# Designing a minibinder for the Ehrlichia canis DNA ligase BRCT domain

The target is the BRCT domain of DNA ligase from Ehrlichia canis.

Target sequence: SHLSLLHGKTIVFTGELSNMSRHEAKTKSETAGAKVSSSLSKNTDFLIVGNNPGSKYKKAQSLNIQILTEDLWLQYISPNTNEN

Starting binder sequence: MSKEEILKKLREIRKKLEEERKKLSEEIRRYEDIQDLSQDIWEELKEEGYEKAAKEMKELLKEVGKQWIVVSDEAFAVGKAIEKVNRIIKEVQ

The predicted pose of the binder on its target:
């Protein structure tokens, strides 16, 4: 009934996540209705930035792709984590 | 074994795990570089009309992405192991 802000969005991760494994992050994002891609493109809606991001960070800026911190992404997929 | 010898060995374990974490972080960076280059080449192949090569490059991107996830998961697990060693050191102290 309630759709996450990531529903229908294409996202890409960069860097190292602090809160969960990459596999868990991919799974949670897909459960929230997002498409998780390994590569940035003009169709990417969000770049999710963990620690020590690589060149994807600069590429996202040049393509005007919105950048989300890991913590903000976590809020978008599970704004109230008490149930999960 | 004495308390001090136990602590010395625990610190040695922590140091080795920290070295492994650093290696994995470097490997994650290298896979991201490969992904970025592969994406750029895939886009060029598509624009130039190399349809078969573009399809093969897309498959390469999928495989590199799988390896990136594997290495990222390993790095996370090593981080959790370091946290556990730190807790053990505090308990022994």
């Amino acid at each position: 009934s309630h759709l996450s802000l990531l529903h229908g969005k294409t996202i890409v991760f960069t860097g190292e996540l602090s809160n969960m494994s990459r596999h868990e992050a991919k799974t949670k994002s897909e459960t929230a209705g997002a498409k998780v891609s390994s590569s940035l493109s003009k169709n990417t809606d969000f770049l999710i930035v963990g620690n020590n991001p690589g060149s994807k960070y600069k590429k996202a800026q040049s393509l005007n792709i919105q950048i989300l911190t890991e913590d903000l992404w976590l809020q978008y997929i599970s704004p109230n984590t008490n149930e999960n | 074994m004495s308390k001090e010898e136990i602590l010395k060995k625990l610190r040695e374990i922590r140091k080795k795990l920290e070295e492994e974490r650093k290696k994995l972080s470097e490997e994650i960076r290298r896979y991201e570089d490969i992904q970025d280059l592969s994406q750029d080449i895939w886009e060029e192949l598509k624009e130039e009309g190399y349809e078969k090569a573009a399809k093969e490059m897309k498959e390469l991107l999928k495989e590199v992405g799988k390896q990136w996830i594997v290495v990222s998961d390993e790095a996370f697990a090593v981080g959790k192991a370091i946290e556990k060693v730190n807790r053990i050191i505090k308990e022994v102290q």

All structures and changes in binding described here are predictions, not measurements.

## Binder helix 2 and the target's R22 and H23

The first step, D73H, ranks far lower than the starting design. D73, on binder helix 2, hydrogen bonds to the backbone of the target's R22 and H23, whereas the histidine variant has no reliably predicted binding pose. These two target residues begin a helix, where exposed backbone NH groups often welcome a small, negatively charged side chain. A bulkier, mostly neutral histidine is probably a poor substitute. The starting design remains the parent sequence, the best design so far and the one on which the next replacement is made.

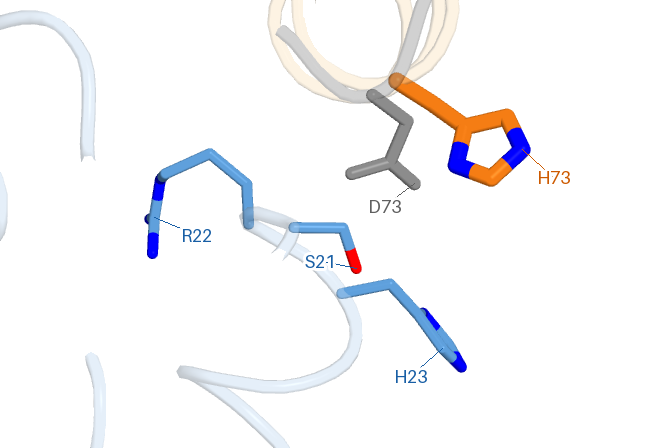
D73H laid onto the parent's pose, with the old side chain in gray, the new one in orange and target residues S21, R22 and H23 in blue. Throughout, dashed lines are the polar contacts of just the one model drawn; the text counts only contacts that most of the models share.

## Along the two binder helices

K15E, on helix 1, ranks about level with the parent sequence. Neither the lysine nor the glutamate makes a lasting contact with the target, which may be why even a reversal of charge matters so little. K15 stays.

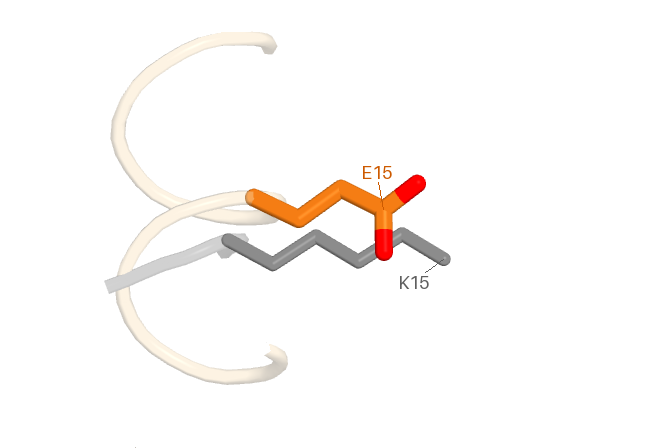
K15E on the binder, with no target residue near enough to show.

With I41V, further along the same helix, the ranking is essentially unchanged. Valine is one carbon smaller than isoleucine but similarly branched and hydrophobic, and neither consistently touches the target. The parent sequence keeps I41.

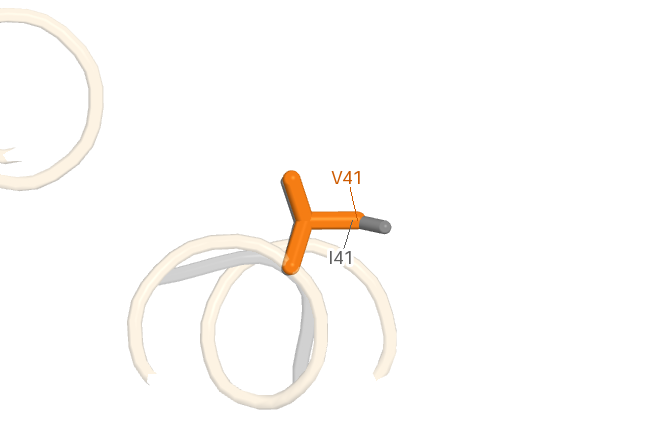
I41V on the binder, with no target residue within drawing range.

F76Y, on helix 2, ranks about the same as the parent sequence. The binder's F76 lies against a target loop at N19, M20 and S21. Tyrosine preserves that packing and adds a hydrogen bond to the backbone of N19. The extra bond brings no clear benefit, perhaps because it only replaces one with water, and the replacement is not kept.

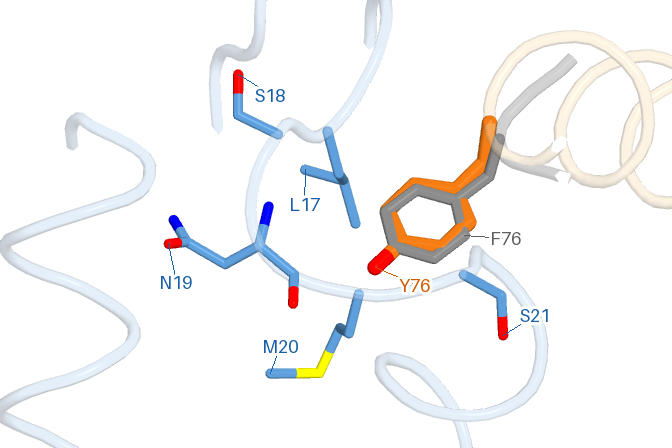
F76Y beside target residues L17, S18, N19, M20 and S21.

Back on helix 1, E32D ranks lower. The binder's E32 rests against the target's T14 and hydrogen bonds both to that residue and to the backbone of G15. With aspartate, the binder's placement becomes uncertain. The charge is the same but the side chain is one methylene shorter, so reach is the likely issue, and E32 stays.

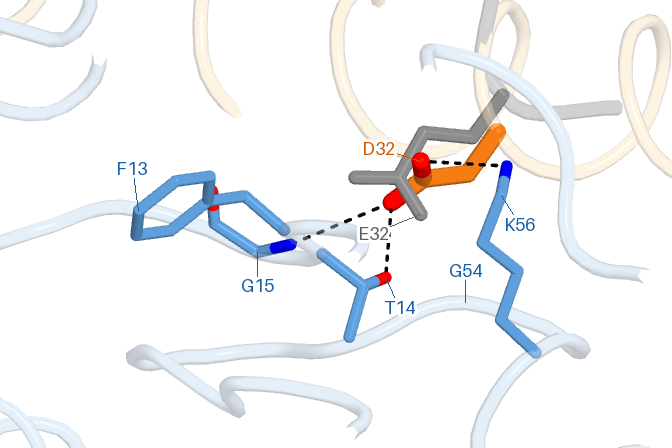
E32D with target residues F13, T14, G15, G54 and K56.

The next step, F76Q, ranks far lower than the parent sequence. It trades the ring that covers the target's N19, M20 and S21 for a flexible polar amide, and no dependable pose emerges. Since tyrosine is tolerated here and glutamine is not, this loop seems to favor a broad aromatic face. F76 is retained.

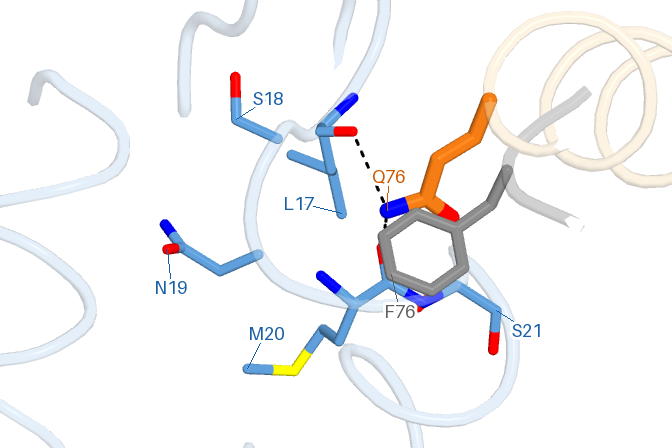
F76Q next to the target loop from L17 to S21.

D73R sends the design far lower in the ranking and is discarded. Where the binder's aspartate bonds to the backbone of the target's R22 and H23, arginine yields no trustworthy arrangement. Its long, positive side chain donates hydrogen bonds, and this site appears to call for an acceptor.

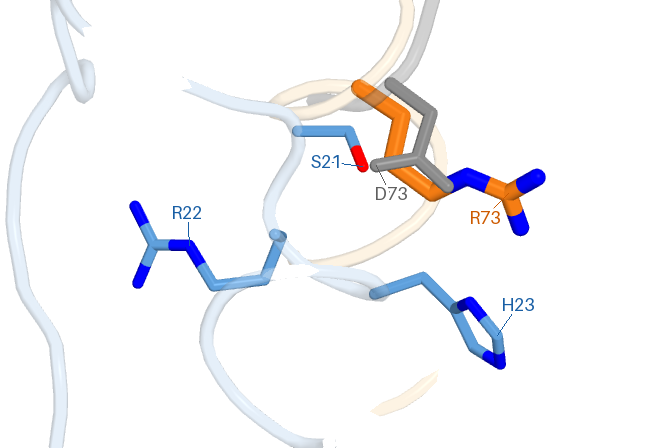
D73R with target residues S21, R22 and H23.

## Binder helix 2 and the target from E16 to H23

A75W ranks higher than the parent sequence. The binder's small A75 has no persistent contact with the target, but tryptophan reaches across to lie against the target's E16. Although glutamate ends in a charge, its stem is nonpolar, and covering it with an indole ring may account for the gain.

Other contacts shift too. The binder's I28 stops packing against the target's E16, its Q39 loses a hydrogen bond to the target's S39, and its Q35 gains one to the backbone of the target's S38. The A75W variant becomes the parent sequence.

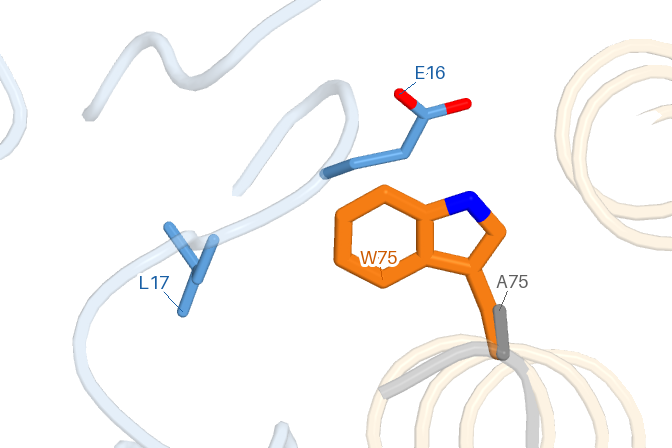
A75W beside target residues E16 and L17.

On this new parent, D73L ranks far lower. Leucine branches much as aspartate does, but its side chain cannot hydrogen bond to the backbone of the target's R22 and H23, and the complex is no longer predicted with confidence. A roughly similar shape is apparently not enough, and D73 stays.

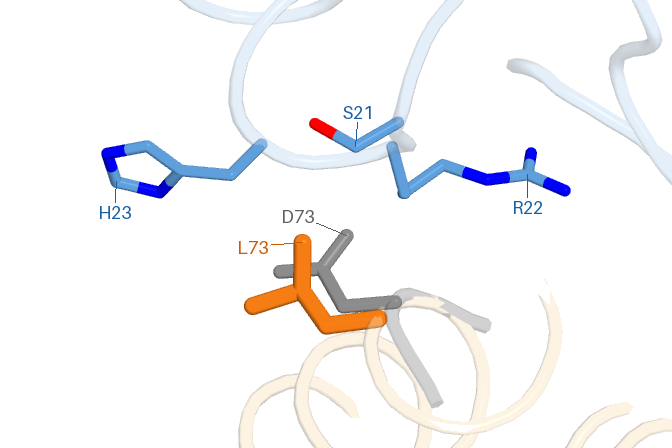
D73L overlaid on the parent's pose, with target residues S21, R22 and H23.

F76Y, now alongside W75, again leaves the ranking about where it was. Both rings sit against the target's N19, M20 and S21. This time tyrosine makes no hydrogen bond to N19, while the binder's D36 picks up one to the backbone of the target's K56. The ring looks like the useful part of either residue, and the parent sequence keeps F76.

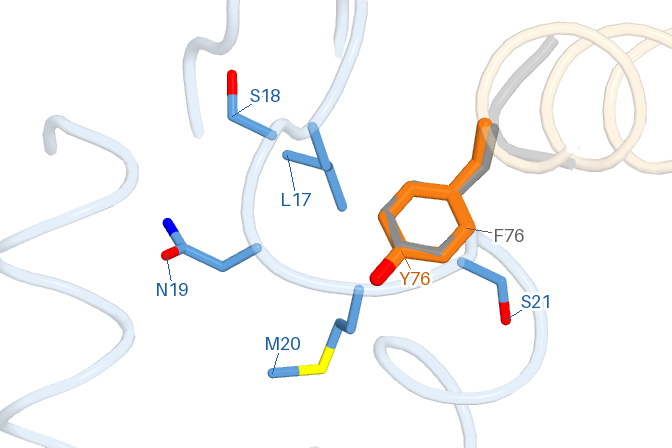
F76Y in the W75 design, with target residues L17 through S21.

## Binder helix 1 and the target around S38 and K56

R29I ranks lower than the parent sequence. In the parent, the binder's R29 leans on the target's N52 and hydrogen bonds to its backbone, while isoleucine holds no stable contact at all. It is probably too short to reach this loop, and its side chain has no hydrogen bond donor to offer. R29 is kept.

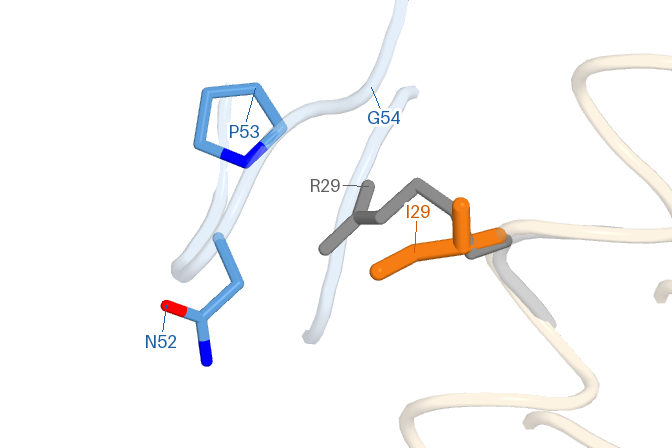
R29I with target residues N52, P53 and G54.

Q35D makes no appreciable difference to the ranking. The binder's Q35 touches the target's S38 and hydrogen bonds to its backbone and to K56. Aspartate shifts to the target's S39, packing against it and hydrogen bonding to it, and forms a salt bridge with K56. Meanwhile, the binder's E32 loses its own salt bridge to that lysine. The result looks like an even exchange of polar contacts, and Q35 stays.

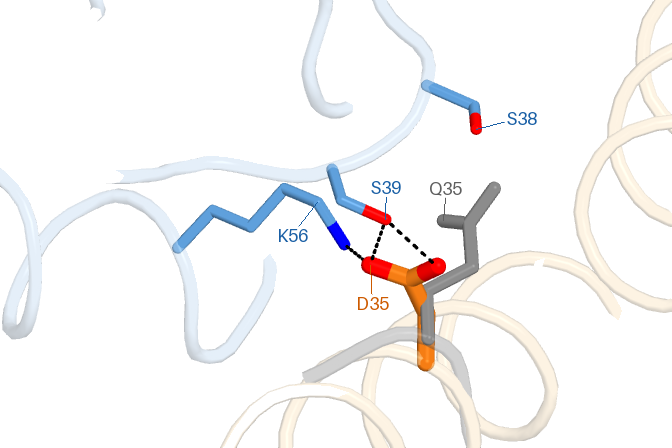
Q35D with target residues S38, S39 and K56.

One position along, D36V ranks far higher than the parent sequence. The binder's D36 makes a hydrogen bond to the target's S55 and a salt bridge with K56. Valine gives up both and nestles against S55, K56 and K59 on the target helix. The binder's E32 also switches from a salt bridge with the target's K56 to packing against it. On helix 2, W68 gains contact with the target's S38, and S72 gains a hydrogen bond to the target's R22.

Two lysines might seem to invite an acid, but each has a long hydrocarbon stem. A plausible reading is that position 36 faces these stems, so a small hydrophobic residue fits without the cost of stripping water from a charge. V36 joins W75 in the parent sequence.

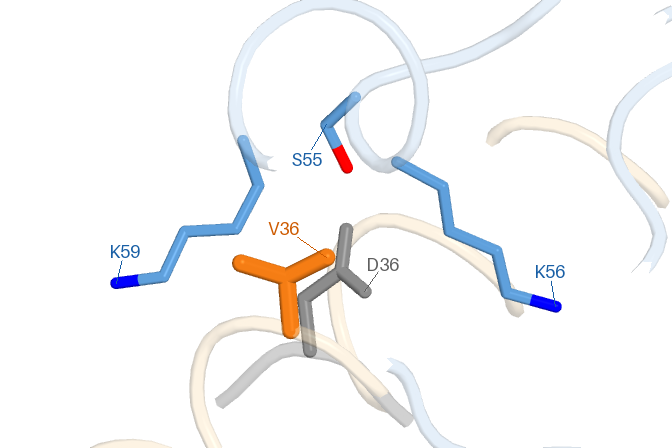
D36V with target residues S55, K56 and K59.

With Q35W, the design ranks far lower than this parent. Tryptophan keeps the hydrogen bond to the backbone of the target's S38 and spreads over S38, S39, L40 and K56, but it loses glutamine's hydrogen bond to K56. The binder's Q39 gains a bond to the backbone of the target's L40, while the newly acquired contacts of the binder's W68 and S72 disappear.

Glutamine and aspartate are both smaller and both give the target's K56 a polar partner. The large ring may deprive it of that partner and nudge the binder out of its best fit. Q35 remains.

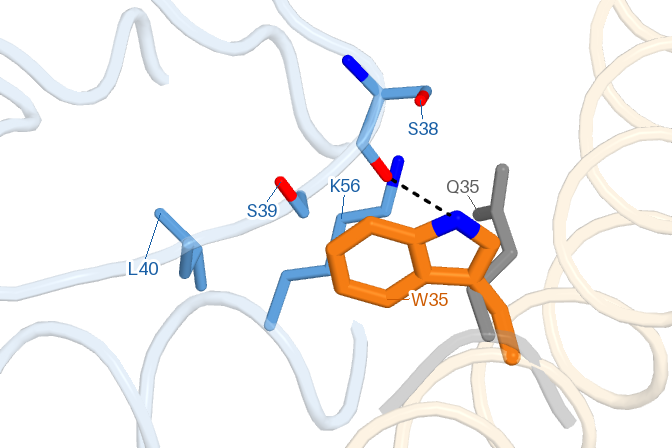
Q35W with target residues S38, S39, L40 and K56.

## Binder helix 1 from the target's E16 to K59

S25R ranks far lower than the parent sequence. The binder's S25 hydrogen bonds to the target's E16. Arginine could in principle pair with that glutamate, yet the variant cannot be placed on the target with any certainty. There may be too little room for so long a side chain, and the replacement is dropped.

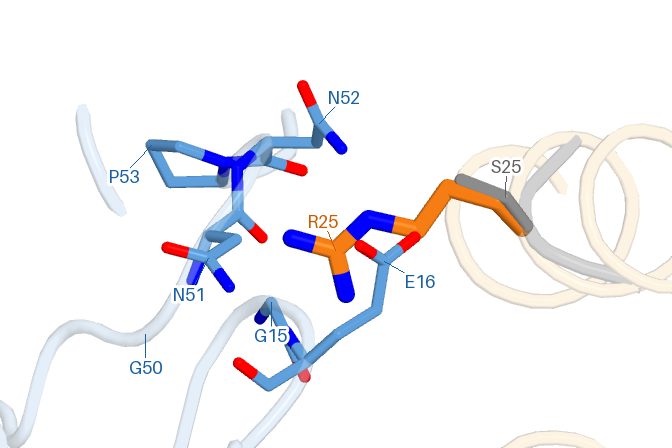
S25R superimposed on the parent's pose, with target residues G15, E16, G50, N51, N52 and P53.

S25L, at the same position, also ranks far lower. Leucine touches the target's E16 but cannot supply serine's hydrogen bond. The binder's W68 loses contact with the target's S38, and its S72 loses the bond to the target's R22. Together, the two replacements suggest that this position needs a small polar residue, although they do not separate the effect of size from that of the hydroxyl. S25 stays.

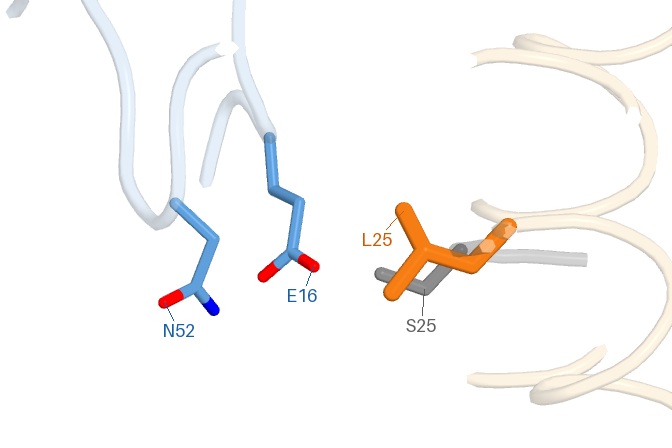
S25L with target residues E16 and N52.

Repeating E32D, now with V36 and W75 present, again gives a design that ranks lower. Aspartate keeps the hydrogen bond to the target's T14 and the packing against K56. It adds contact with G54, hydrogen bonds to the backbone of S55 and K56, and a salt bridge with K56. However, it no longer packs against T14 or bonds to the backbone of G15.

Nearby, the binder's R29 meets the target's P53, and its D33 bonds to the backbone of the target's S55. On helix 2, W68 again parts from the target's S38 and S72 loses its bond to the target's R22. The new contacts apparently do not make up for these losses, which fits the idea that glutamate's reach toward G15 matters. E32 is retained.

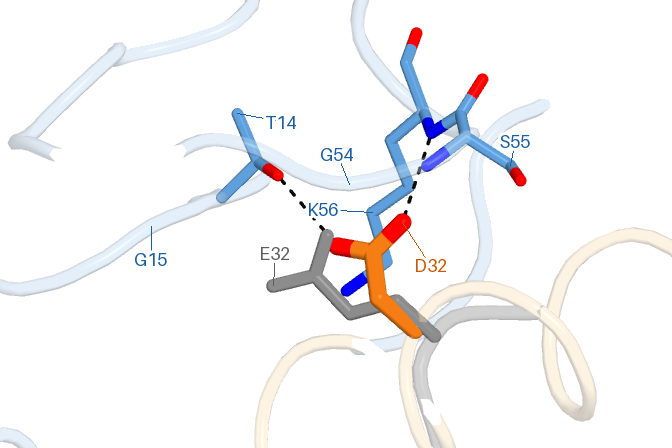
E32D with target residues T14, G15, G54, S55 and K56.

The charge reversal D40K ranks lower than the parent sequence. The binder's D40 forms a salt bridge with the target's K59, whereas lysine finds no steady partner and may be repelled. Unlike the acid at position 36, this one seems well placed to use a target lysine's charge, and it stays.

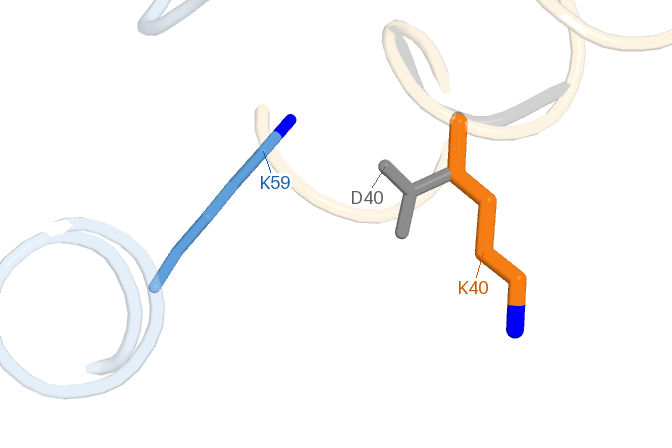
D40K with target residue K59.

## Back at the target's R22 and H23

D73R, made on the parent sequence carrying V36 and W75, ranks far lower. As before, exchanging the aspartate that bonds to the backbone of the target's R22 and H23 leaves the binder without a convincing pose. The gains elsewhere do not appear to make this contact dispensable, and D73 is kept.

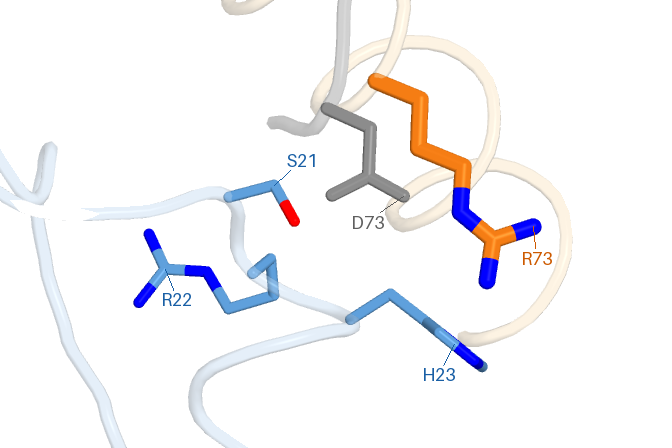
D73R laid over the pose of the V36 and W75 parent, with target residues S21, R22 and H23.

## The whole interface

The best design is D36V/A75W, which ranks far higher than the starting design and has a confidently predicted interface.

Final binder sequence: MSKEEILKKLREIRKKLEEERKKLSEEIRRYEDIQVLSQDIWEELKEEGYEKAAKEMKELLKEVGKQWIVVSDEWFAVGKAIEKVNRIIKEVQ

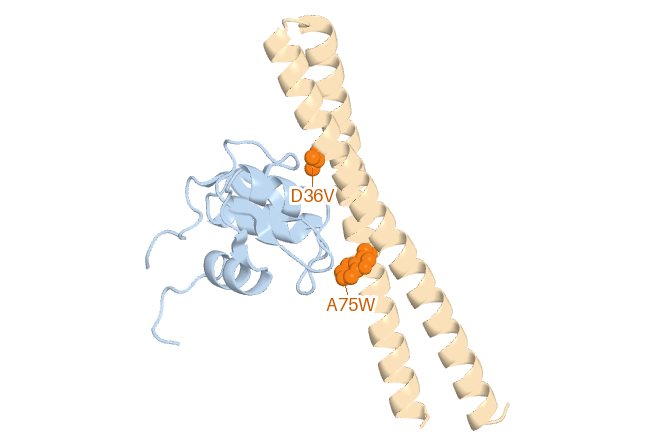
The final complex, with the target in pale blue, the binder in pale orange and the D36V/A75W side chains as orange spheres.

On binder helix 2, the predictions favor aspartate at 73 to meet the backbone of the target's R22 and H23. They also favor an aromatic ring at 76, either phenylalanine or tyrosine, over the target's N19 to S21, and tryptophan at 75 against its E16. The binder's W68, I69 and S72 gather around the target's R22, but no step tests them.

On helix 1, the predictions favor a small serine at 25 for the target's E16, and a full-length glutamate at 32 for its T14 and G15. Arginine is preferred to isoleucine at 29, and in the final model it pairs with the target's E16 and rests on G54. Position 35 accepts glutamine or aspartate as a polar partner for the target's K56. Position 36 does best with a compact, hydrophobic valine against the target's S55, K56 and K59, while an acid at 40 pairs with K59.

The predictions argue against histidine, leucine or arginine at 73, losing the ring at 76, adding bulk at 25 or 35, shortening the acid at 32 and reversing the charge at 40. More contacts alone do not improve predicted binding to this target, which seems to depend on each side chain having the length and character that suit the surface it faces.